# Mutating a minibinder against a bacterial HTH arsR-type domain-containing protein

Target sequence: MATDPFAVVAEPQRRRILEQLRGGHATVGELVDRLALPQPTVSKHLKVLRDSGFVTCEVAAQKRVYRLAPGPFEQLDSWLLPYLRLWNHHLDALGHHLARKDATS

Starting binder, 83 residues: SRAERRRRAKAAFARVERFEAEGATLEEAEALQAEMEELLAEAVKEDTEDEELDEYNYYYERLENLVKRLRRAEKGGGKPPNN

A model of the two together, with the target as the first chain:
Amino acid sequence: MATDPFAVVAEPQRRRILEQLRGGHATVGELVDRLALPQPTVSKHLKVLRDSGFVTCEVAAQKRVYRLAPGPFEQLDSWLLPYLRLWNHHLDALGHHLARKDATS
Amino acid sequence: SRAERRRRAKAAFARVERFEAEGATLEEAEALQAEMEELLAEAVKEDTEDEELDEYNYYYERLENLVKRLRRAEKGGGKPPNN
């Protein structure tokens, strides 16, 4: 089931979780400690984040660790970038330069 | 059954809380750790929802920390008497 990434990040506590994961993976216990939120609250948000593709969970050495996944961020970026280009010619110019360098003749 | 596994897990979680609050021997904590490892393995095989697995991992990490503290106490001061 596809979940709207804008609706997902509208929740401030979910944004706080995502911010913690920018530095790498974390267990639920680490997130609970860092955010000072109850474990059931963190787990509820992680379910939404996992179901929407913002995070993945893997088991390593009998620990479940969560990490960011790129898909929904790419969707948000794709939606946002054309608007930023309206007001920022440097972003548009940089994008054209990078595309030309990758497409060698 | 899923219901029976969940009941055993909740009982194990309560035991972790009691061990933290009232103390435990290293042997008791290690036995509970082995039990919780079995319960987690069963839960993973049964495709248990992530929210429930997060609860297992939360309590498992707490117990792991307790076991580490008890091992350090035993090494530094010798094995305490049973009871």

The site combined a helical patch of the target, including V28, Q39, S43 and R50, with strands bearing K63, R64 and Y66 and loop residues T27 and Q62. The binder faced this largely basic surface with its acidic third helix. All structures and outcomes were computed from predicted complexes, and none was measured. Each variant was compared with the parent sequence, meaning the best design up to that point.

## The third helix and its supporting scaffold

With N to S at position 57, predicted engagement with the target was greatly enhanced. Asparagine had only rested against target R64, whereas serine also hydrogen-bonded to its backbone and touched target K63. Binder E55 gained contact with target Q39, and binder E61 with target K63. The smaller side chain may have let the helix settle closer. S57 was carried forward.

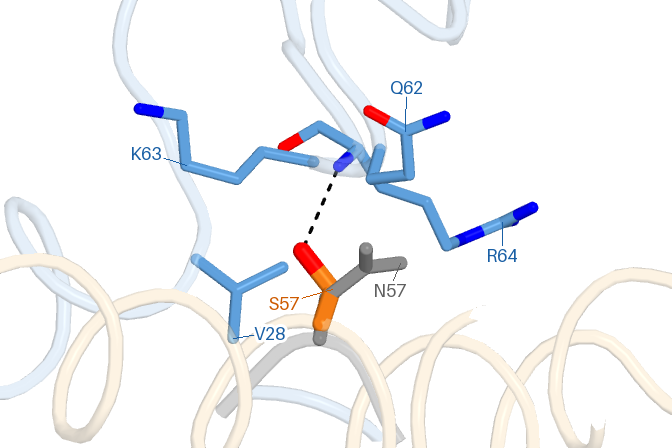
N to S at position 57, with the old side chain gray, the new one orange, and target V28, Q62, K63 and R64 blue. These views use one predicted model apiece and draw its polar contacts as dashes; the text goes by what most predictions agree on, which may be fewer bonds.

Given T to S at position 48, expected binding was about the same. Neither side chain made steady target contact from this loop, and T48 stayed.

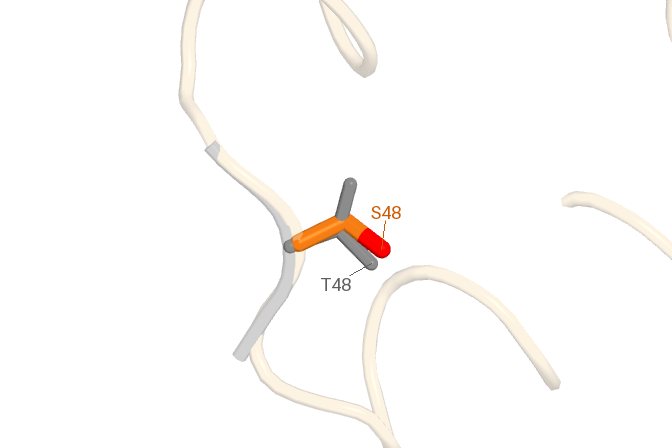
T to S at position 48, with no target residue near enough to draw.

For D to A at position 50, E to D at 51 and L to F at 53, the prediction was a large loss of affinity. Alanine gave up salt bridges to target R50 and R64, offering only a backbone hydrogen bond to the latter. Binder D51 paired with target K47 and R50, and F53 reached target V59. These gains apparently fell short, though no single mutation could be blamed.

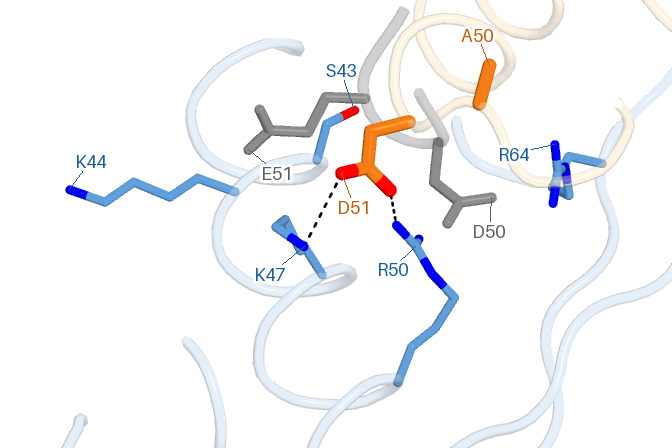
E to D at position 51 and D to A at 50, near target K47, R50 and R64.

Next to the parent sequence, the variant with F to Y at position 19 was predicted to bind about equally well. This first-helix position had no steady target contact with or without the hydroxyl, and F19 was retained.

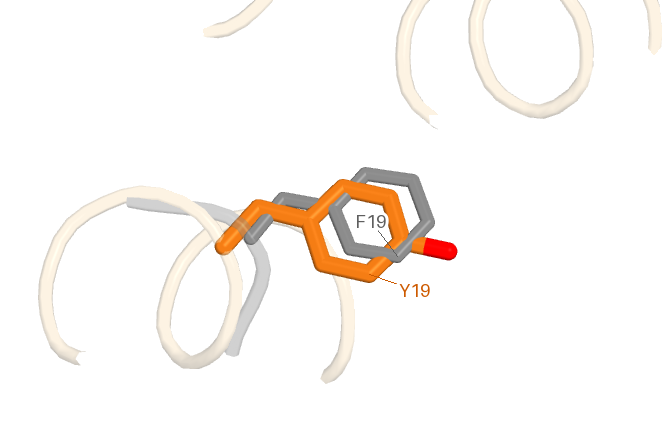
F to Y at position 19, with no target residue in drawing range.

Per the model, E to Y at position 51 probably impaired recognition. Glutamate had lain against target S43, K44 and K47, while tyrosine touched only S43. An acidic side chain plausibly suited the two lysines better than a neutral ring.

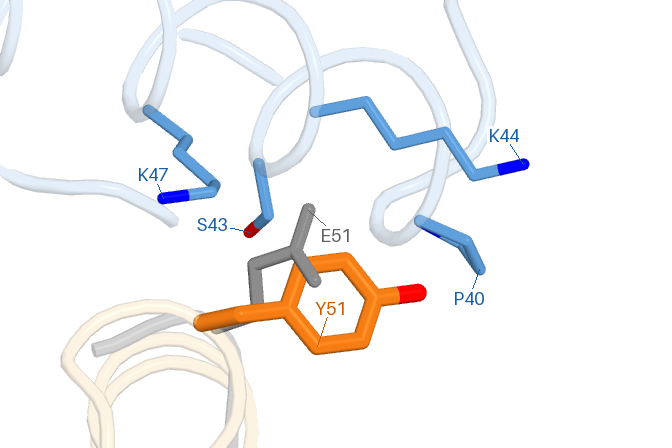
E to Y at position 51, beside target P40, S43, K44 and K47.

## The middle and far end of the third helix

Scoring D to P at position 54, Y to I at 60 and E to L at 61 suggested far poorer binding, and the binder could not be placed reliably. In the parent sequence, D54 had hydrogen-bonded to target S43 and Y66 and paired with target R64. Y60 had touched target Q62, and E61 had bonded to target T27 and G29. Losing both carboxylates probably hurt, and proline may also have distorted the helix.

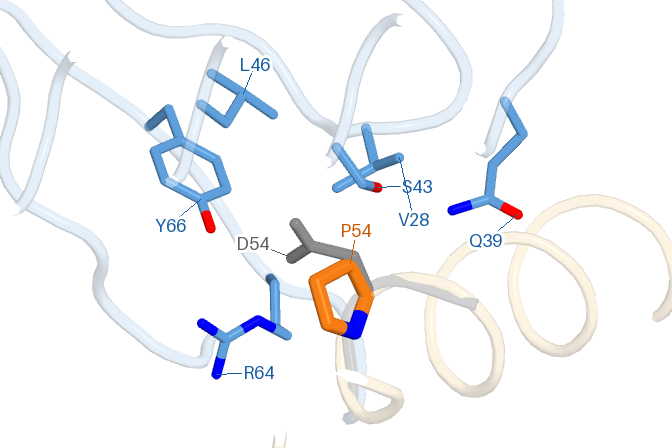
D to P at position 54, overlaid on the earlier pose near target S43, R64 and Y66.

When the binder took on E to N at position 61 alone, predicted engagement was severely impaired. Glutamate had hydrogen-bonded to target T27 and the backbone of target G29, despite the like charge of target E30 nearby. Asparagine made no steady contact, and binder S57 and E64 both lost hold of target K63. The shorter, neutral side chain seemed unable to anchor this end of the helix.

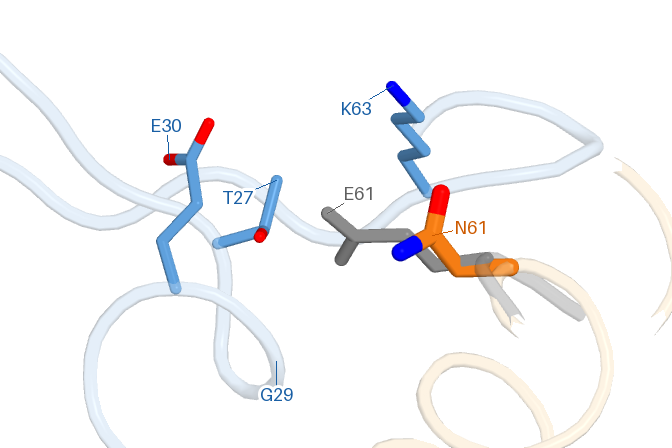
E to N at position 61, with target T27, G29, E30 and K63.

Given E to K at position 51, L to F at 53 and S to E at 57, the model expected greatly diminished binding. No dependable arrangement emerged, so the new contacts were unknown. Lysine may have been repelled by target K44 and K47, and glutamate may have crowded the space serine had occupied.

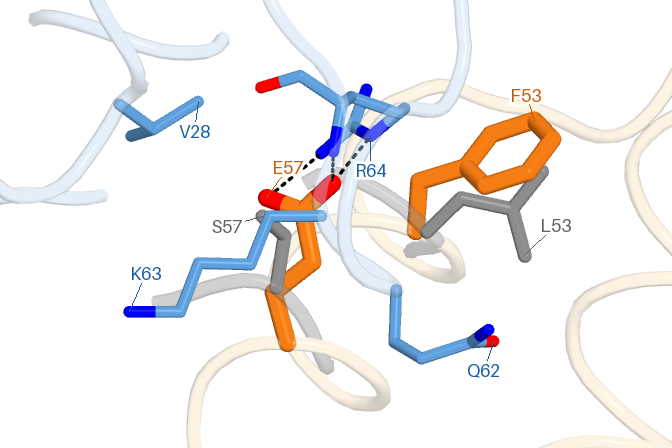
S to E at position 57 and L to F at 53, near target Q62, K63 and R64.

For D to E at position 50, E to R at 55 and S to Y at 57, the predicted outcome was a loss of affinity. E50 kept both salt bridges, and R55 still touched target Q39. Tyrosine spread across target V59, Q62, K63 and R64 but lacked serine's hydrogen bond. Binder L40 and Y60 left target Q62, and E61 lost its bond to target G29, perhaps because the ring displaced the helix.

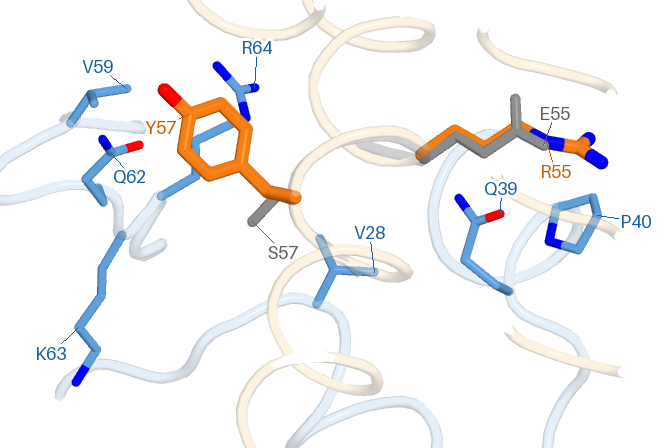
S to Y at position 57 and E to R at 55, near target Q39, V59, Q62 and R64.

Compared with the parent sequence, the variant with E to N at position 64 bound worse in the model. The salt bridge to target K63 disappeared, as did the contact of binder S57 with that lysine. Packing was also lost between binder L40 and target Q62, and between binder D50 and target R64. The charge pair probably steadied more than its immediate surroundings.

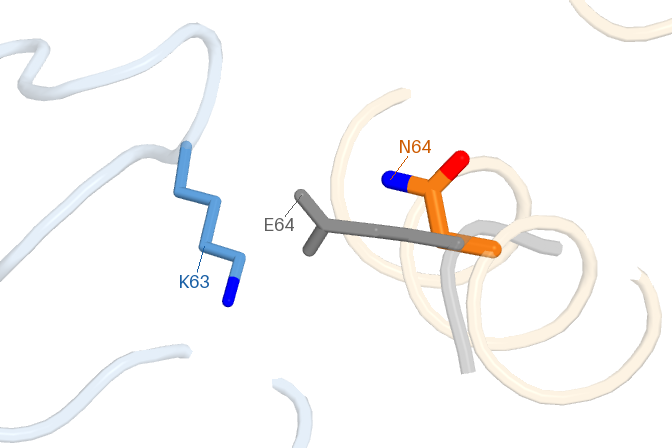
E to N at position 64, with target K63.

Per the model, L to Y at position 53, D to Y at 54 and E to K at 61 probably impaired recognition severely. The binder had no trustworthy placement. Both hydrogen-bonding acids were gone, and any attraction between the new lysine and target E30 evidently failed to compensate.

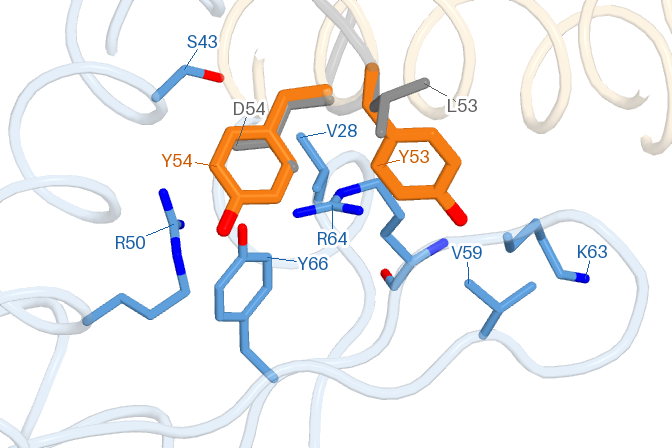
D to Y at position 54 and L to Y at 53, overlaid on the earlier pose near target S43, R64 and Y66.

Scoring L to W at position 53, D to L at 54 and E to T at 61 suggested much poorer binding, again without a reliable complex. Leucine could not reproduce the polar bonds of D54, and threonine was probably too short to replace E61. The effect of tryptophan could not be separated.

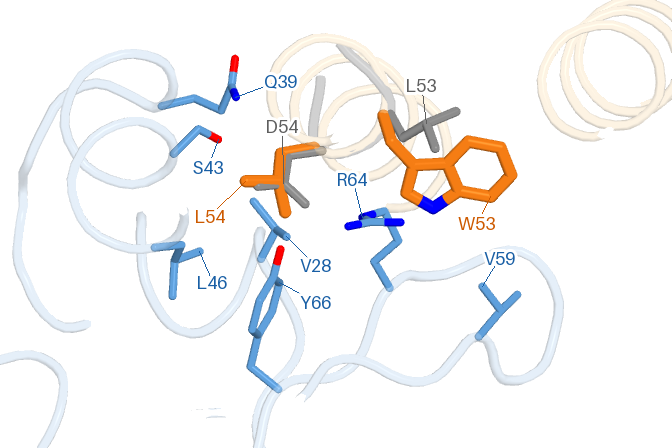
D to L at position 54 and L to W at 53, overlaid on the earlier pose near target V28, S43, R64 and Y66.

## Contacts with the target's helical patch

With E to Q at position 51, L to V at 53 and Y to F at 58, modelled engagement was impaired. Q51 no longer touched target K44, and F58 lost target G29 while keeping target V32 and Q39. V53 stayed against target R64, and binder E37 gained target Q62. The lost charge and hydroxyl may each have mattered, but neither was isolated.

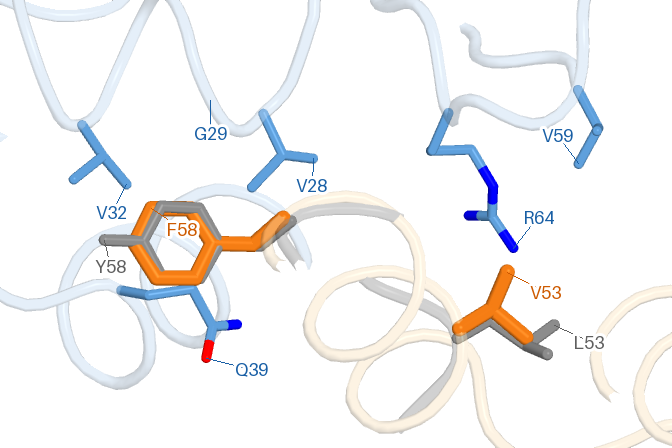
Y to F at position 58 and L to V at 53, near target G29, V32, Q39 and R64.

Given D to W at position 50, expected binding was diminished. Tryptophan lay against target K47, R50, C57, R64 and Y66 and hydrogen-bonded to that tyrosine, but it forfeited the salt bridges to both arginines. Charge pairing appeared to be worth more here than broader contact.

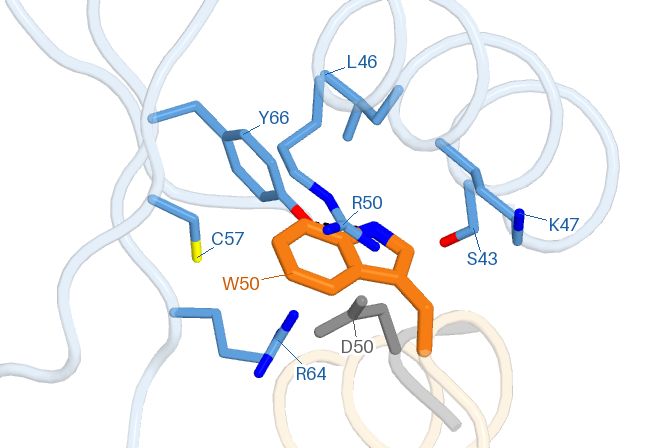
D to W at position 50, among target K47, R50, C57, R64 and Y66.

For D to V at position 50, E to Q at 51 and E to Y at 64, the prediction was a large loss of affinity, with no credible docking. The variant removed acids from both ends of the binding helix, which likely cost it the pairing with target R50, K63 and R64.

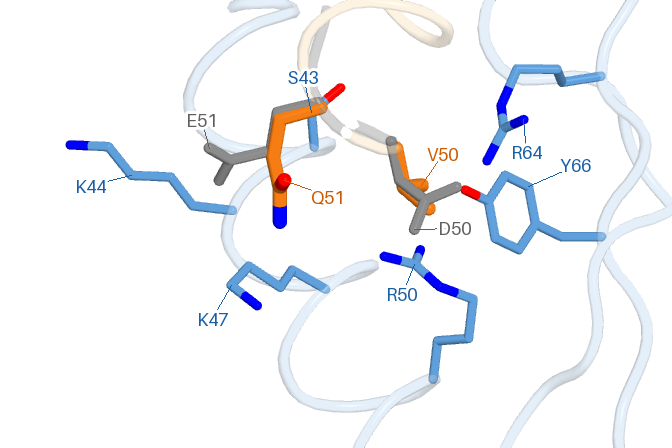
D to V at position 50 and E to Q at 51, overlaid on the earlier pose near target K47, R50 and R64.

## Around target V59, Q62 and Q39

Against the parent sequence, the variant with F to L at position 13, V to R at 44 and E to R at 55 was predicted to bind better. Valine had made no steady target contact from the second helix, but R44 reached target V59 and hydrogen-bonded to target Q62. L13 stayed off the interface, and R55 touched target Q39 as glutamate had. Contact with target Q62 was gained by binder E37 and lost by L40, while contact with target K63 was gained by binder Y60 and lost by S57. E61 no longer sat close to target E30. The long reach of R44 was a plausible cause, though it was never tested alone. All three mutations entered the parent sequence.

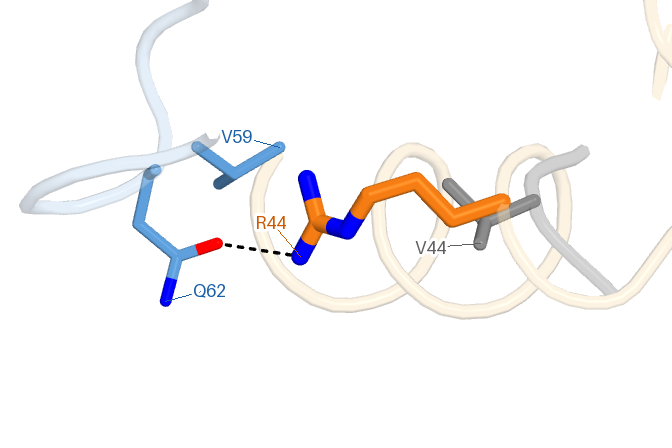
V to R at position 44, with target V59 and Q62.

Per the model, D to P at position 50, R to K at 55 and S to F at 57 probably impaired recognition. P50 lost both salt bridges, although its backbone bonded to target R64, and K55 stayed on target Q39. Like tyrosine earlier, F57 touched more of the target but gave up serine's hydrogen bond. Binder R44 lost its bond to target Q62, and the recently gained contacts of binder E37 and Y60 vanished, suggesting a shifted fit.

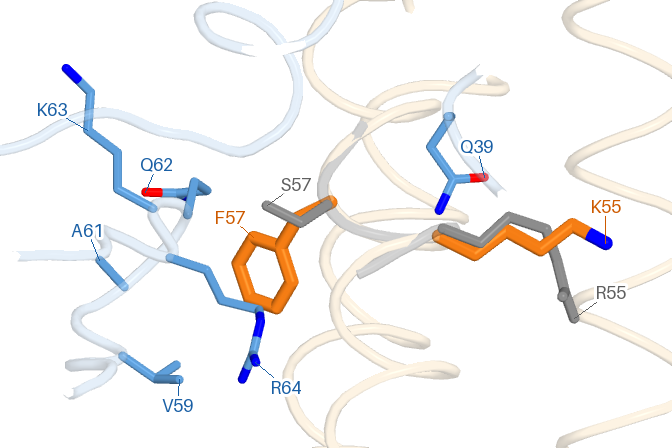
S to F at position 57 and R to K at 55, near target Q39, V59, Q62 and R64.

## The interface as a whole

The best design carried F to L at position 13, V to R at 44, E to R at 55 and N to S at 57. It was predicted to bind far better than the starting design, with a confidently modelled interface.

Final binder: SRAERRRRAKAALARVERFEAEGATLEEAEALQAEMEELLAEARKEDTEDEELDRYSYYYERLENLVKRLRRAEKGGGKPPNN

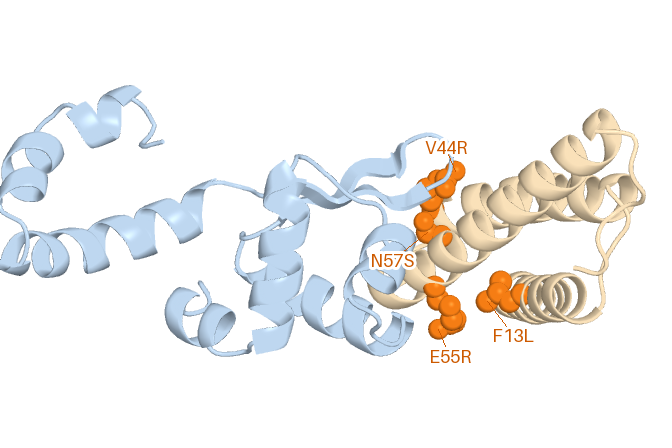
The final complex, with the target pale blue, the binder pale orange and the side chains that differ from the start as orange spheres.

The predictions favored an acidic helix with well-placed polar bonds. Binder D50 and D54 paired with target R50 and R64, and D54 also bonded to target S43 and Y66. Binder E61 reached target T27 and G29, and binder E64 paired with target K63. Single mutations supported the acids at 50, 51, 61 and 64, whereas D54 was changed only in combination.

The model also preferred a small hydrogen-bonding serine at 57, flanked by the packing of binder L53, Y58 and Y60, and possibly helped by arginine at 44. It disfavored variants that traded those acids for neutral or basic residues, put bulky side chains at 57, or introduced proline into the third helix. Broader contact did not make up for lost salt bridges and hydrogen bonds in these predictions.